Engineer: A phenylalanine on one of the target's helices faces the binder's strands. The target is N-(5'-phosphoribosyl)anthranilate isomerase from Rhodopseudomonas palustris: MSTIVKICGLTTADTLEAAVETGADMVGFVFFPASPRHLDIDFADALGRQVRSRAAKVALTVDADDDLLDAIVEQLRPNWLQFHGSESPERVRSIKRIYGLPVMKAIAVAGPEDLSVLPDYAAVADRILFDARPPKDATRPGGLGAAFDWKLLDGVNLKLPFLVSGGINAGNVAEALRVTRAQGVDVSSGVETSPGEKDPDLIRDFIRAARAA

The 68-residue minibinder starts as: MVEIYVRQQGNTVSILVFDDDDLALSELPKKKKGKKSLFKSGNGLSMKVPASEAPEVVKELIEFFKEE

The two are predicted to dock like this:
């Protein structure tokens, strides 16, 4: 059984190659202008050409409208859509029907009340990604992002594959996989030297640690 | 047909270059000074350069491909 490893927020050719060459299963491109990881669609398409079917390309959006989704699907031609905003279950279902792509819904977790929506999204998504809810002072999200309490997932009985994200890095990924029993992990800031600035060696270290777990 | 894409993040500019003529791409000189690195990227080349150097680097790329 192989752990799914996703590297998200890639913005340069050398860091993308580090992820793909070392064996990431999924590579994420962010389309959200407020993010330091945001890419214009034409640049994301150009960058994504080097993936060459070695990994799945994931387009991450936050409450995107139809025009943005149309442009992303037409130009980048991602393998997955990832929804990281307040998209309703019906919106997720509708987008999946329109584009015929597998979809992943992020659920922000800080406490057990955040899991109450899980059945509704599990009914419409192909994967769930459990992410830490951002801290109140998240003007500096790099380096010190906190994981959520992974034991909150003890009672979760999903039929779908799920990933865990948020505060994960090479030093804690083995524990995250063991405690949560997740089929995969997602990392962004845990392989950066500053917000939006990925480090190829951190990426390689992360993937190797996830594989060794 | 040559394509050049640029993106700035802080003081660093990423440049992606594609050309249907792979021979022209293979002759492009490599740069290793500072934060410049020339990297093969599938059917293209990429580099990172300091933002202060990016306009001249782009100009040199345009001139290189004009000889075609």
């Amino acid at each position: 059984m192989s752990t799914i490893v996703k590297i998200c927020g890639l913005t340069t050719a050398d860091t993308l190659e580090a992820a793909v060459e070392t064996g990431a299963d999924m590579v994420g491109f962010v389309f959200f202008p407020a993010s330091p990881r945001h890419l214009d669609i034409d640049f994301a398409d150009a960058l994504g050409r080097q993936v060459r079917s070695r990994a799945a390309k994931v387009a991450l959006t936050v409450d995107a409208d139809d025009d943005l989704l149309d442009a992303i699907v037409e130009q980048l031609r991602p393998n997955w859509l990832q929804f990281h905003g307040s998209e309703s279950p019906e919106r997720v279902r509708s987008i999946k029907r329109i584009y015929g792509l597998p979809v992943m819904k992020a659920i922000a977790v800080a406490g057990p009340e955040d899991l109450s929506v899980l059945p509704d999204y599990a009914a419409v998504a192909d994967r769930i990604l459990f992410d830490a809810r951002p801290p109140k002072d998240a003007t500096r999200p790099g380096g010190l992002g906190a994981a959520f309490d992974w034991k909150l997932l003890d009672g979760v009985n999903l039929k779908l594959p799920f990933l865990v994200s948020g505060g994960i890095n090479a030093g804690n990924v083995a524990e995250a996989l063991r405690v949560t029993r997740a089929q995969g992990v997602d990392v962004s800031s845990g392989v950066e030297t500053s917000p939006g600035e990925k480090d190829p060696d951190l990426i390689r270290d992360f993937i190797r640690a996830a594989r060794a777990a | 047909m040559v394509e050049i894409y640029v993106r700035q993040q802080g003081n660093t500019v990423s440049i992606l270059v594609f050309d249907d003529d792979d021979l022209a791409l293979s002759e492009l000189p490599k740069k290793k000074k500072g934060k410049k690195s020339l990297f093969k990227s599938g059917n293209g080349l990429s580099m990172k350069v300091p933002a202060s150097e990016a306009p001249e680097v782009v100009k040199e790329l345009i001139e290189f491909f004009k000889e075609e």

Analyst: That is target Phe43, touched by binder Tyr5, Arg7 and Leu16. All structures and outcomes here are computed estimates, untested by experiment.

Engineer: Verdict on the binder mutation p.Val6Ser?

Analyst: Predicted beneficial, so it enters the parent sequence, the best design so far. Both side chains on this first strand only graze target Phe43, leaving the gain unexplained.

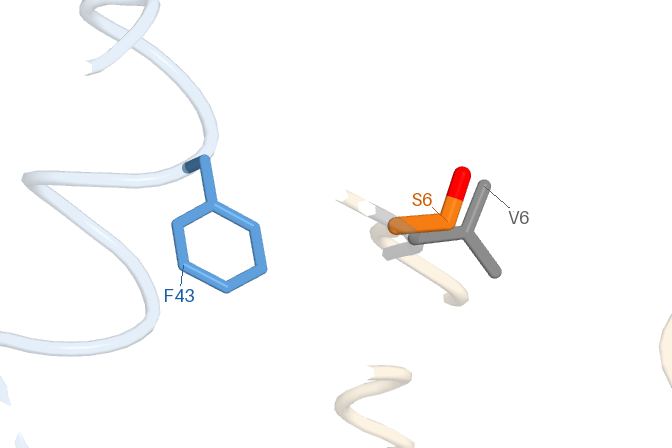
p.Val6Ser near target Phe43, with the old side chain gray, the new one orange and target residues blue. In every panel, a dashed line is a polar contact in that particular model; the text follows the consensus of the predictions, so the two can differ.

Engineer: Which label fits p.Lys32Ile with p.Ser41Phe: beneficial, detrimental or neutral?

Analyst: Beneficial in the model, and both stay. On the third strand, Ser41 hydrogen-bonds to target Gln50, whereas Phe41 lies against target Ala13, Leu16, Glu17, Leu47 and Gln50. Covering that partly nonpolar patch probably helps, though the loop mutation, which makes no lasting contact, could contribute.

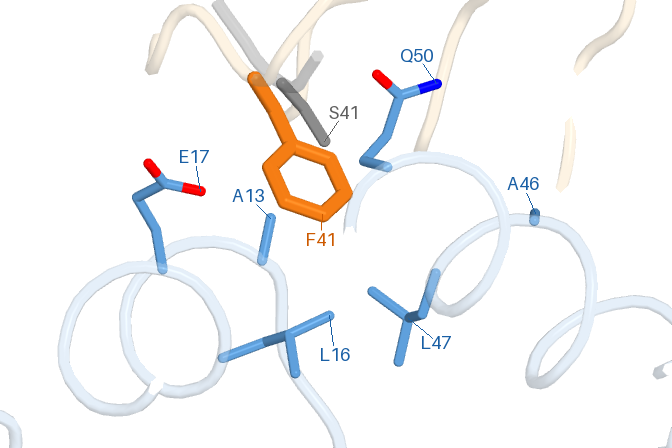
p.Ser41Phe with target Ala13, Leu16, Glu17, Leu47 and Gln50.

Engineer: What do p.Ser6Met, p.Arg7Lys, p.Ser46Asn and p.Lys48Glu do to the strength of the complex?

Analyst: They are predicted to weaken it greatly, leaving no reliable binding arrangement. In the parent sequence, Arg7 hydrogen-bonds to the backbone of target Pro36 and His38, and Lys48 pairs with target Asp14. Lysine may not replace those bonds, and glutamate could repel Asp14, but no mutation is isolated.

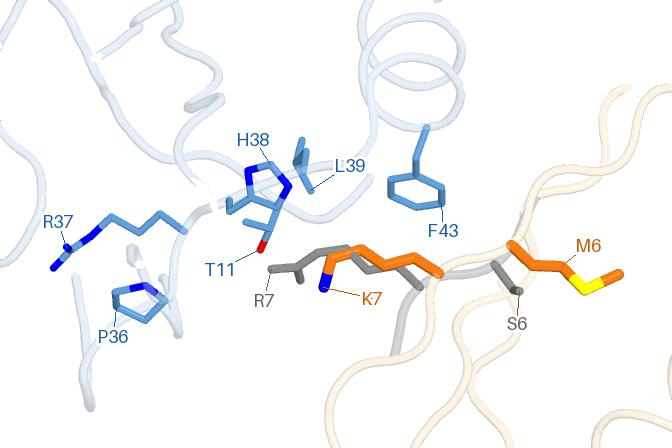
p.Arg7Lys and p.Ser6Met with target Thr11, Pro36, His38, Leu39 and Phe43.

Engineer: Your verdict on p.Phe18Leu with p.Leu23Lys?

Analyst: Predicted neutral, so the parent sequence stands. On the second strand, Leu18 keeps phenylalanine's contact with target Ala46 but loses Gln50, suggesting the ring is dispensable. Helical position 23 stays off the interface.

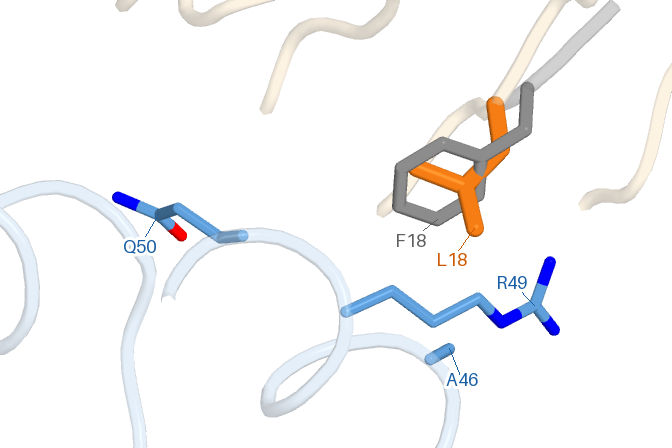
p.Phe18Leu with target Ala46, Arg49 and Gln50.

Engineer: Choose one label for p.Gly42Glu.

Analyst: Strongly detrimental, as modeled. The loop glycine only brushes target Gln50. Glutamate gains a salt bridge to target Arg52, but binder Tyr5 loses target Asp42, and binder Gln9 loses its hydrogen bond to target Glu197. The loop may need glycine's flexibility or small size.

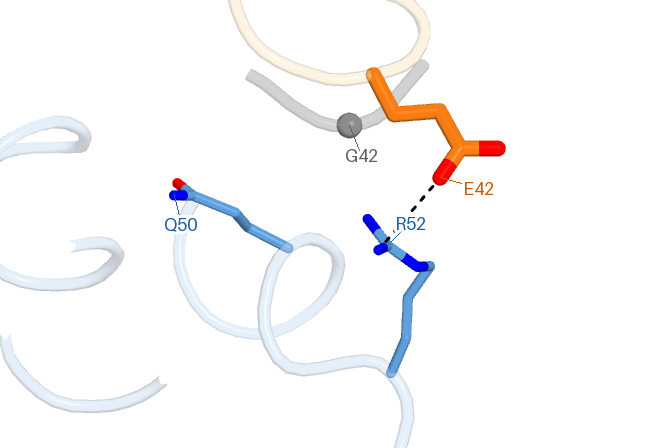
p.Gly42Glu with target Gln50 and Arg52.

Engineer: How do p.Ser14Gln, p.Phe18Leu, p.Leu23Lys and p.Pro55Glu affect the complex?

Analyst: They strengthen it in the prediction, and all four carry forward. On the second strand, Ser14 hardly reaches target Thr12 and Phe43. Gln14 rests against both and hydrogen-bonds to the backbone of target Thr11 and Ala13. It is the likeliest contributor, since the middle two mutations are neutral as a pair and position 55 lies off the interface, but it isn't tested alone.

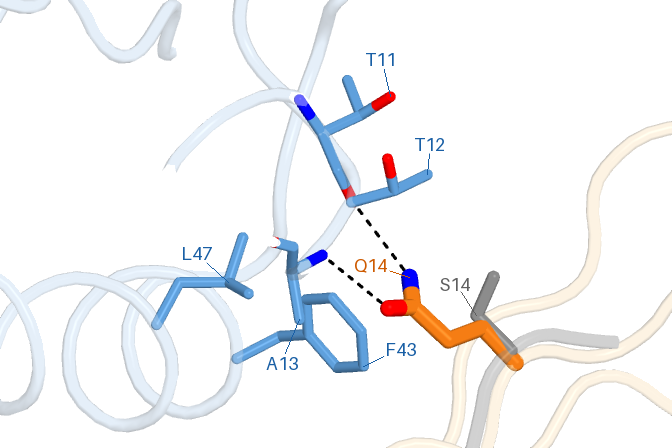
p.Ser14Gln with target Thr11, Thr12, Ala13 and Phe43.

Engineer: Verdict on p.Leu61Ile?

Analyst: Computed to be beneficial, and it joins the parent sequence. Neither residue, in the binder's second helix, holds any contact with the target, so the interface offers no explanation.

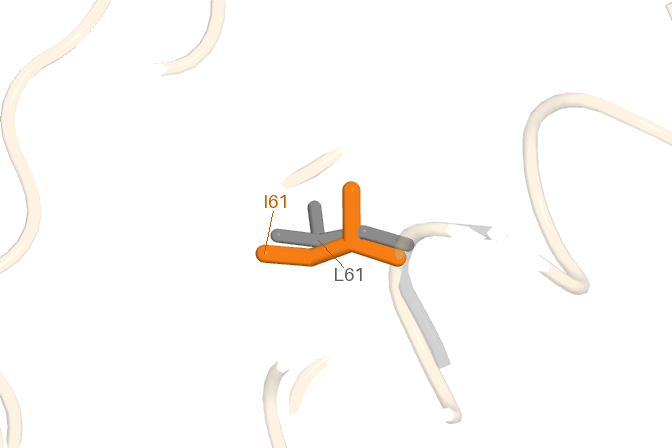
p.Leu61Ile, with no target residue near enough to draw.

Engineer: Is p.Gln14Glu beneficial, detrimental or neutral?

Analyst: Predicted neutral, and not adopted. Glutamate drops the bond to target Thr11 but keeps the Ala13 bond and the contacts with Thr12 and Phe43. Reach may matter more than charge here.

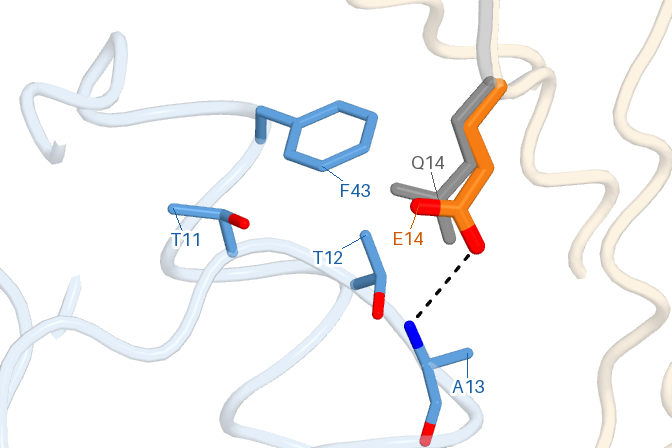
p.Gln14Glu with target Thr11, Thr12, Ala13 and Phe43.

Engineer: What does p.Phe41Asp do to binding?

Analyst: It weakens predicted binding. The ring, by now touching target Ala13 and Gln50, gives way to a salt bridge with target Arg52. That charge pair apparently cannot repay the lost packing.

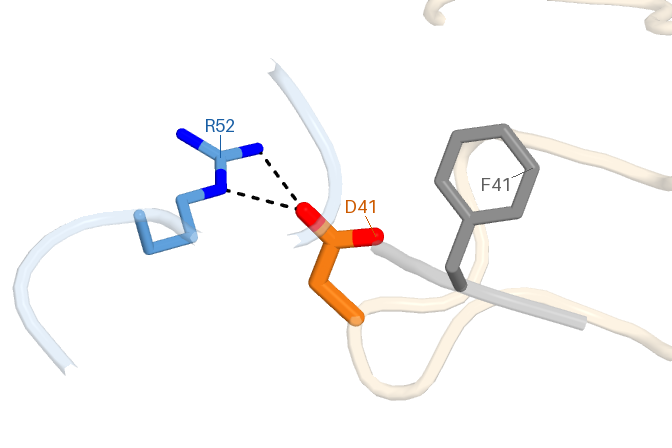
p.Phe41Asp with target Arg52, the old binder overlaid on the new pose.

Engineer: And the verdict on p.Leu16Gln?

Analyst: Heavily detrimental in the model. Binder Leu16, on the second strand, nestles against target Phe43, Ala46 and Leu47. Glutamine trades all that for a hydrogen bond to the Ala46 backbone, and its polar amide probably suits this greasy surface poorly.

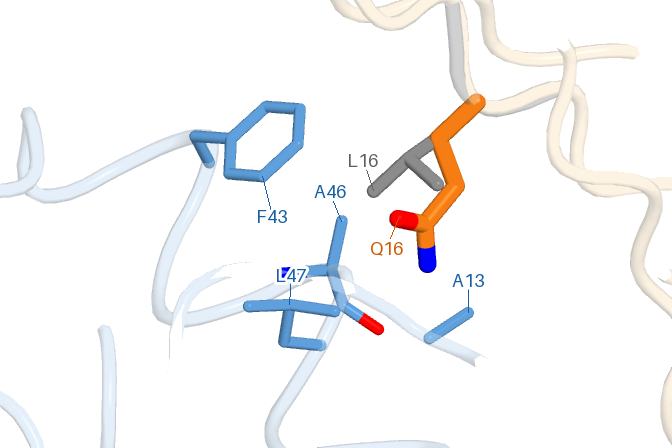
p.Leu16Gln with target Phe43, Ala46 and Leu47.

Engineer: Pick a label for the step combining p.Gln14Ser, p.Leu18Phe, p.Phe41Ser and p.Glu55Pro.

Analyst: Predicted detrimental. These reversions remove Gln14's backbone bonds and Phe41's contact with target Ala13. Binder Phe18 and Tyr5 pick up target Arg49, seemingly without compensating, though the cost can't be assigned to one mutation.

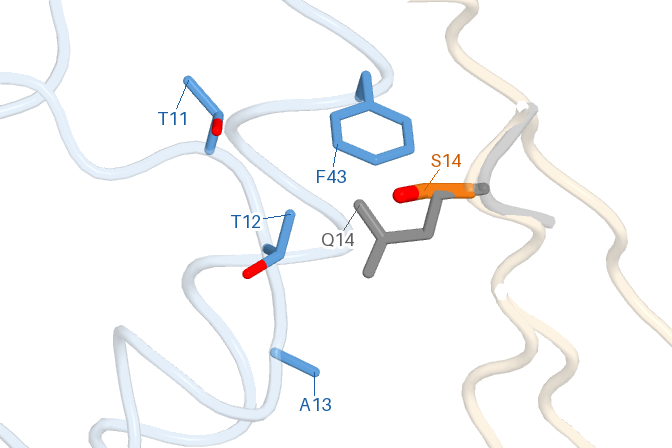
p.Gln14Ser with target Thr11, Thr12, Ala13 and Phe43.

Engineer: What do p.Arg7Ile and p.Gln9Met do to the complex?

Analyst: They are expected to weaken it. On the first strand, Ile7 still touches target Leu39 and Phe43 but cannot make arginine's backbone bonds. Met9 meets target Thr12 instead of hydrogen-bonding to Glu197. Either polar loss could be responsible.

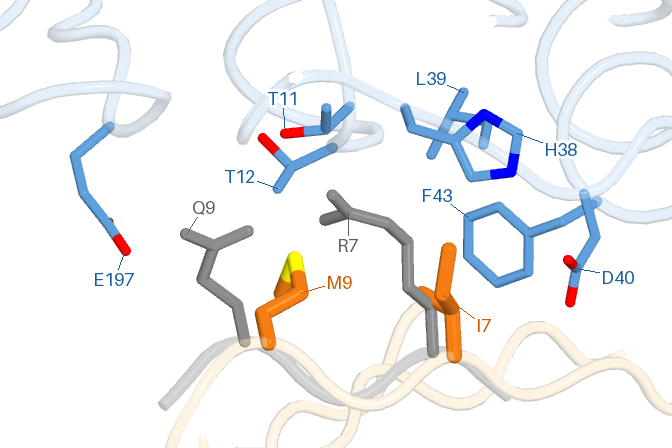
p.Arg7Ile and p.Gln9Met with target Thr12, His38, Leu39, Phe43 and Glu197.

Engineer: Verdict on p.Leu16Glu with p.Leu18Gly?

Analyst: Severely detrimental by prediction, with no dependable placement on the target. Both leucines contact target Ala46 in the parent sequence. A charge on that nonpolar surface is probably costly, and glycine may also loosen the strand.

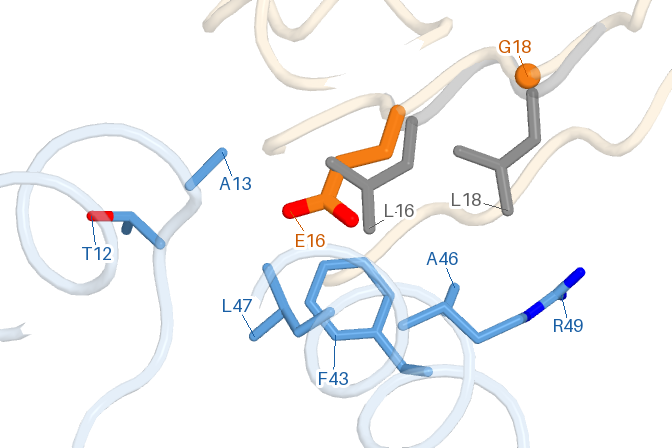
p.Leu16Glu and p.Leu18Gly overlaid on the earlier design's pose, with target Phe43, Ala46, Leu47 and Arg49.

Engineer: Which label goes to p.Tyr5Phe, p.Ser6Val, p.Arg7Trp and p.Asn43Asp together?

Analyst: Detrimental, as computed. Phe5 keeps tyrosine's contacts, and Val6 still only skims the target. Trp7 retains the backbone bond to target His38 but not Pro36, while binder Gln9 switches from target Glu197 to Pro36. Binder Asp43, in a loop, pairs with target Arg52. The rearranged hydrogen bonds may matter, but the causes are entangled.

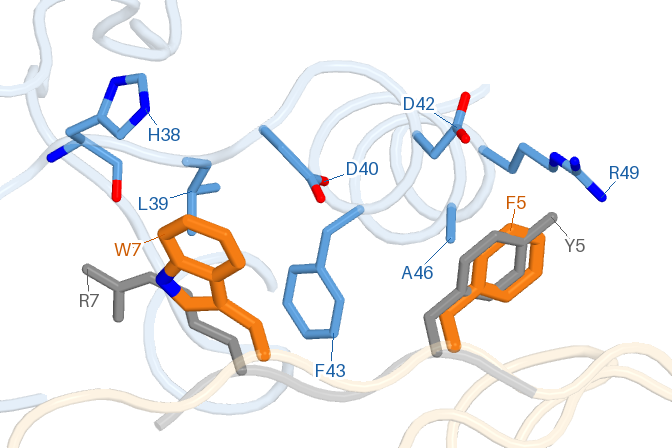
p.Arg7Trp and p.Tyr5Phe with target His38, Leu39, Asp42, Phe43 and Ala46.

Engineer: What do p.Leu16Phe and p.Lys48Arg do to binding strength?

Analyst: Predicted binding falls sharply, and no trustworthy complex emerges. Phenylalanine may crowd the space leucine fills beside target Phe43. On the fourth strand, arginine keeps the charge but may fit differently against target Thr12 and Asp14. Either could be the cause.

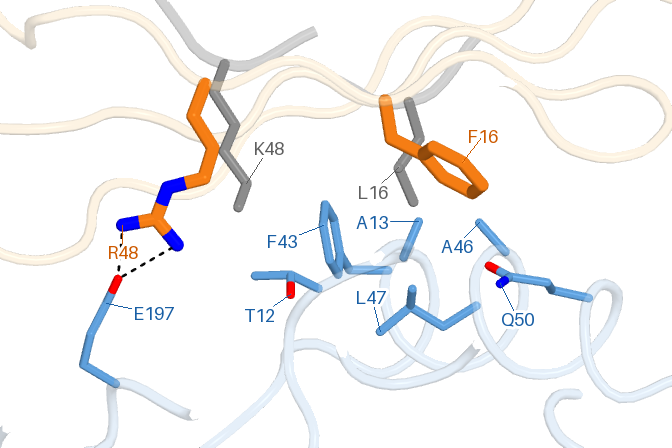
p.Leu16Phe and p.Lys48Arg with target Thr12, Phe43, Ala46 and Leu47.

Engineer: Which design comes out best overall?

Analyst: The one carrying p.Val6Ser, p.Ser14Gln, p.Phe18Leu, p.Leu23Lys, p.Lys32Ile, p.Ser41Phe, p.Pro55Glu and p.Leu61Ile. It is predicted to be far better than the start, with a confidently modeled interface: MVEIYSRQQGNTVQILVLDDDDKALSELPKKIKGKKSLFKFGNGLSMKVPASEAEEVVKEIIEFFKEE

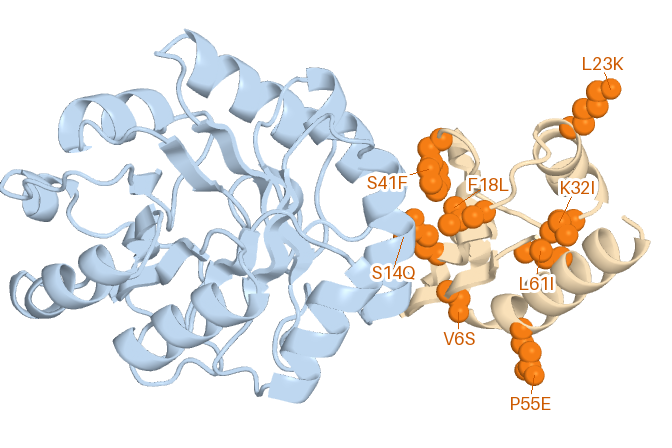
The final complex, with the target pale blue, the binder pale orange and side chains differing from the start as orange spheres.

Engineer: What does this target want from a binder?

Analyst: The predictions favor a nonpolar center, with binder Leu16 against target Phe43, Ala46 and Leu47, flanked by Tyr5, Leu18 and the rings of Phe39 and Phe41. Around it, they favor long polar side chains: binder Arg7 and Gln14 reaching target backbone, Gln9 bonding to target Glu197, and Lys48 and Glu3 pairing with target Asp14 and Arg49.

They also favor keeping binder Gly42 and avoiding polar, or possibly bulkier, residues at binder position 16. Acids that reach target Arg52 look unpromising, since every variant gaining that salt bridge loses other contacts and fares worse in the model.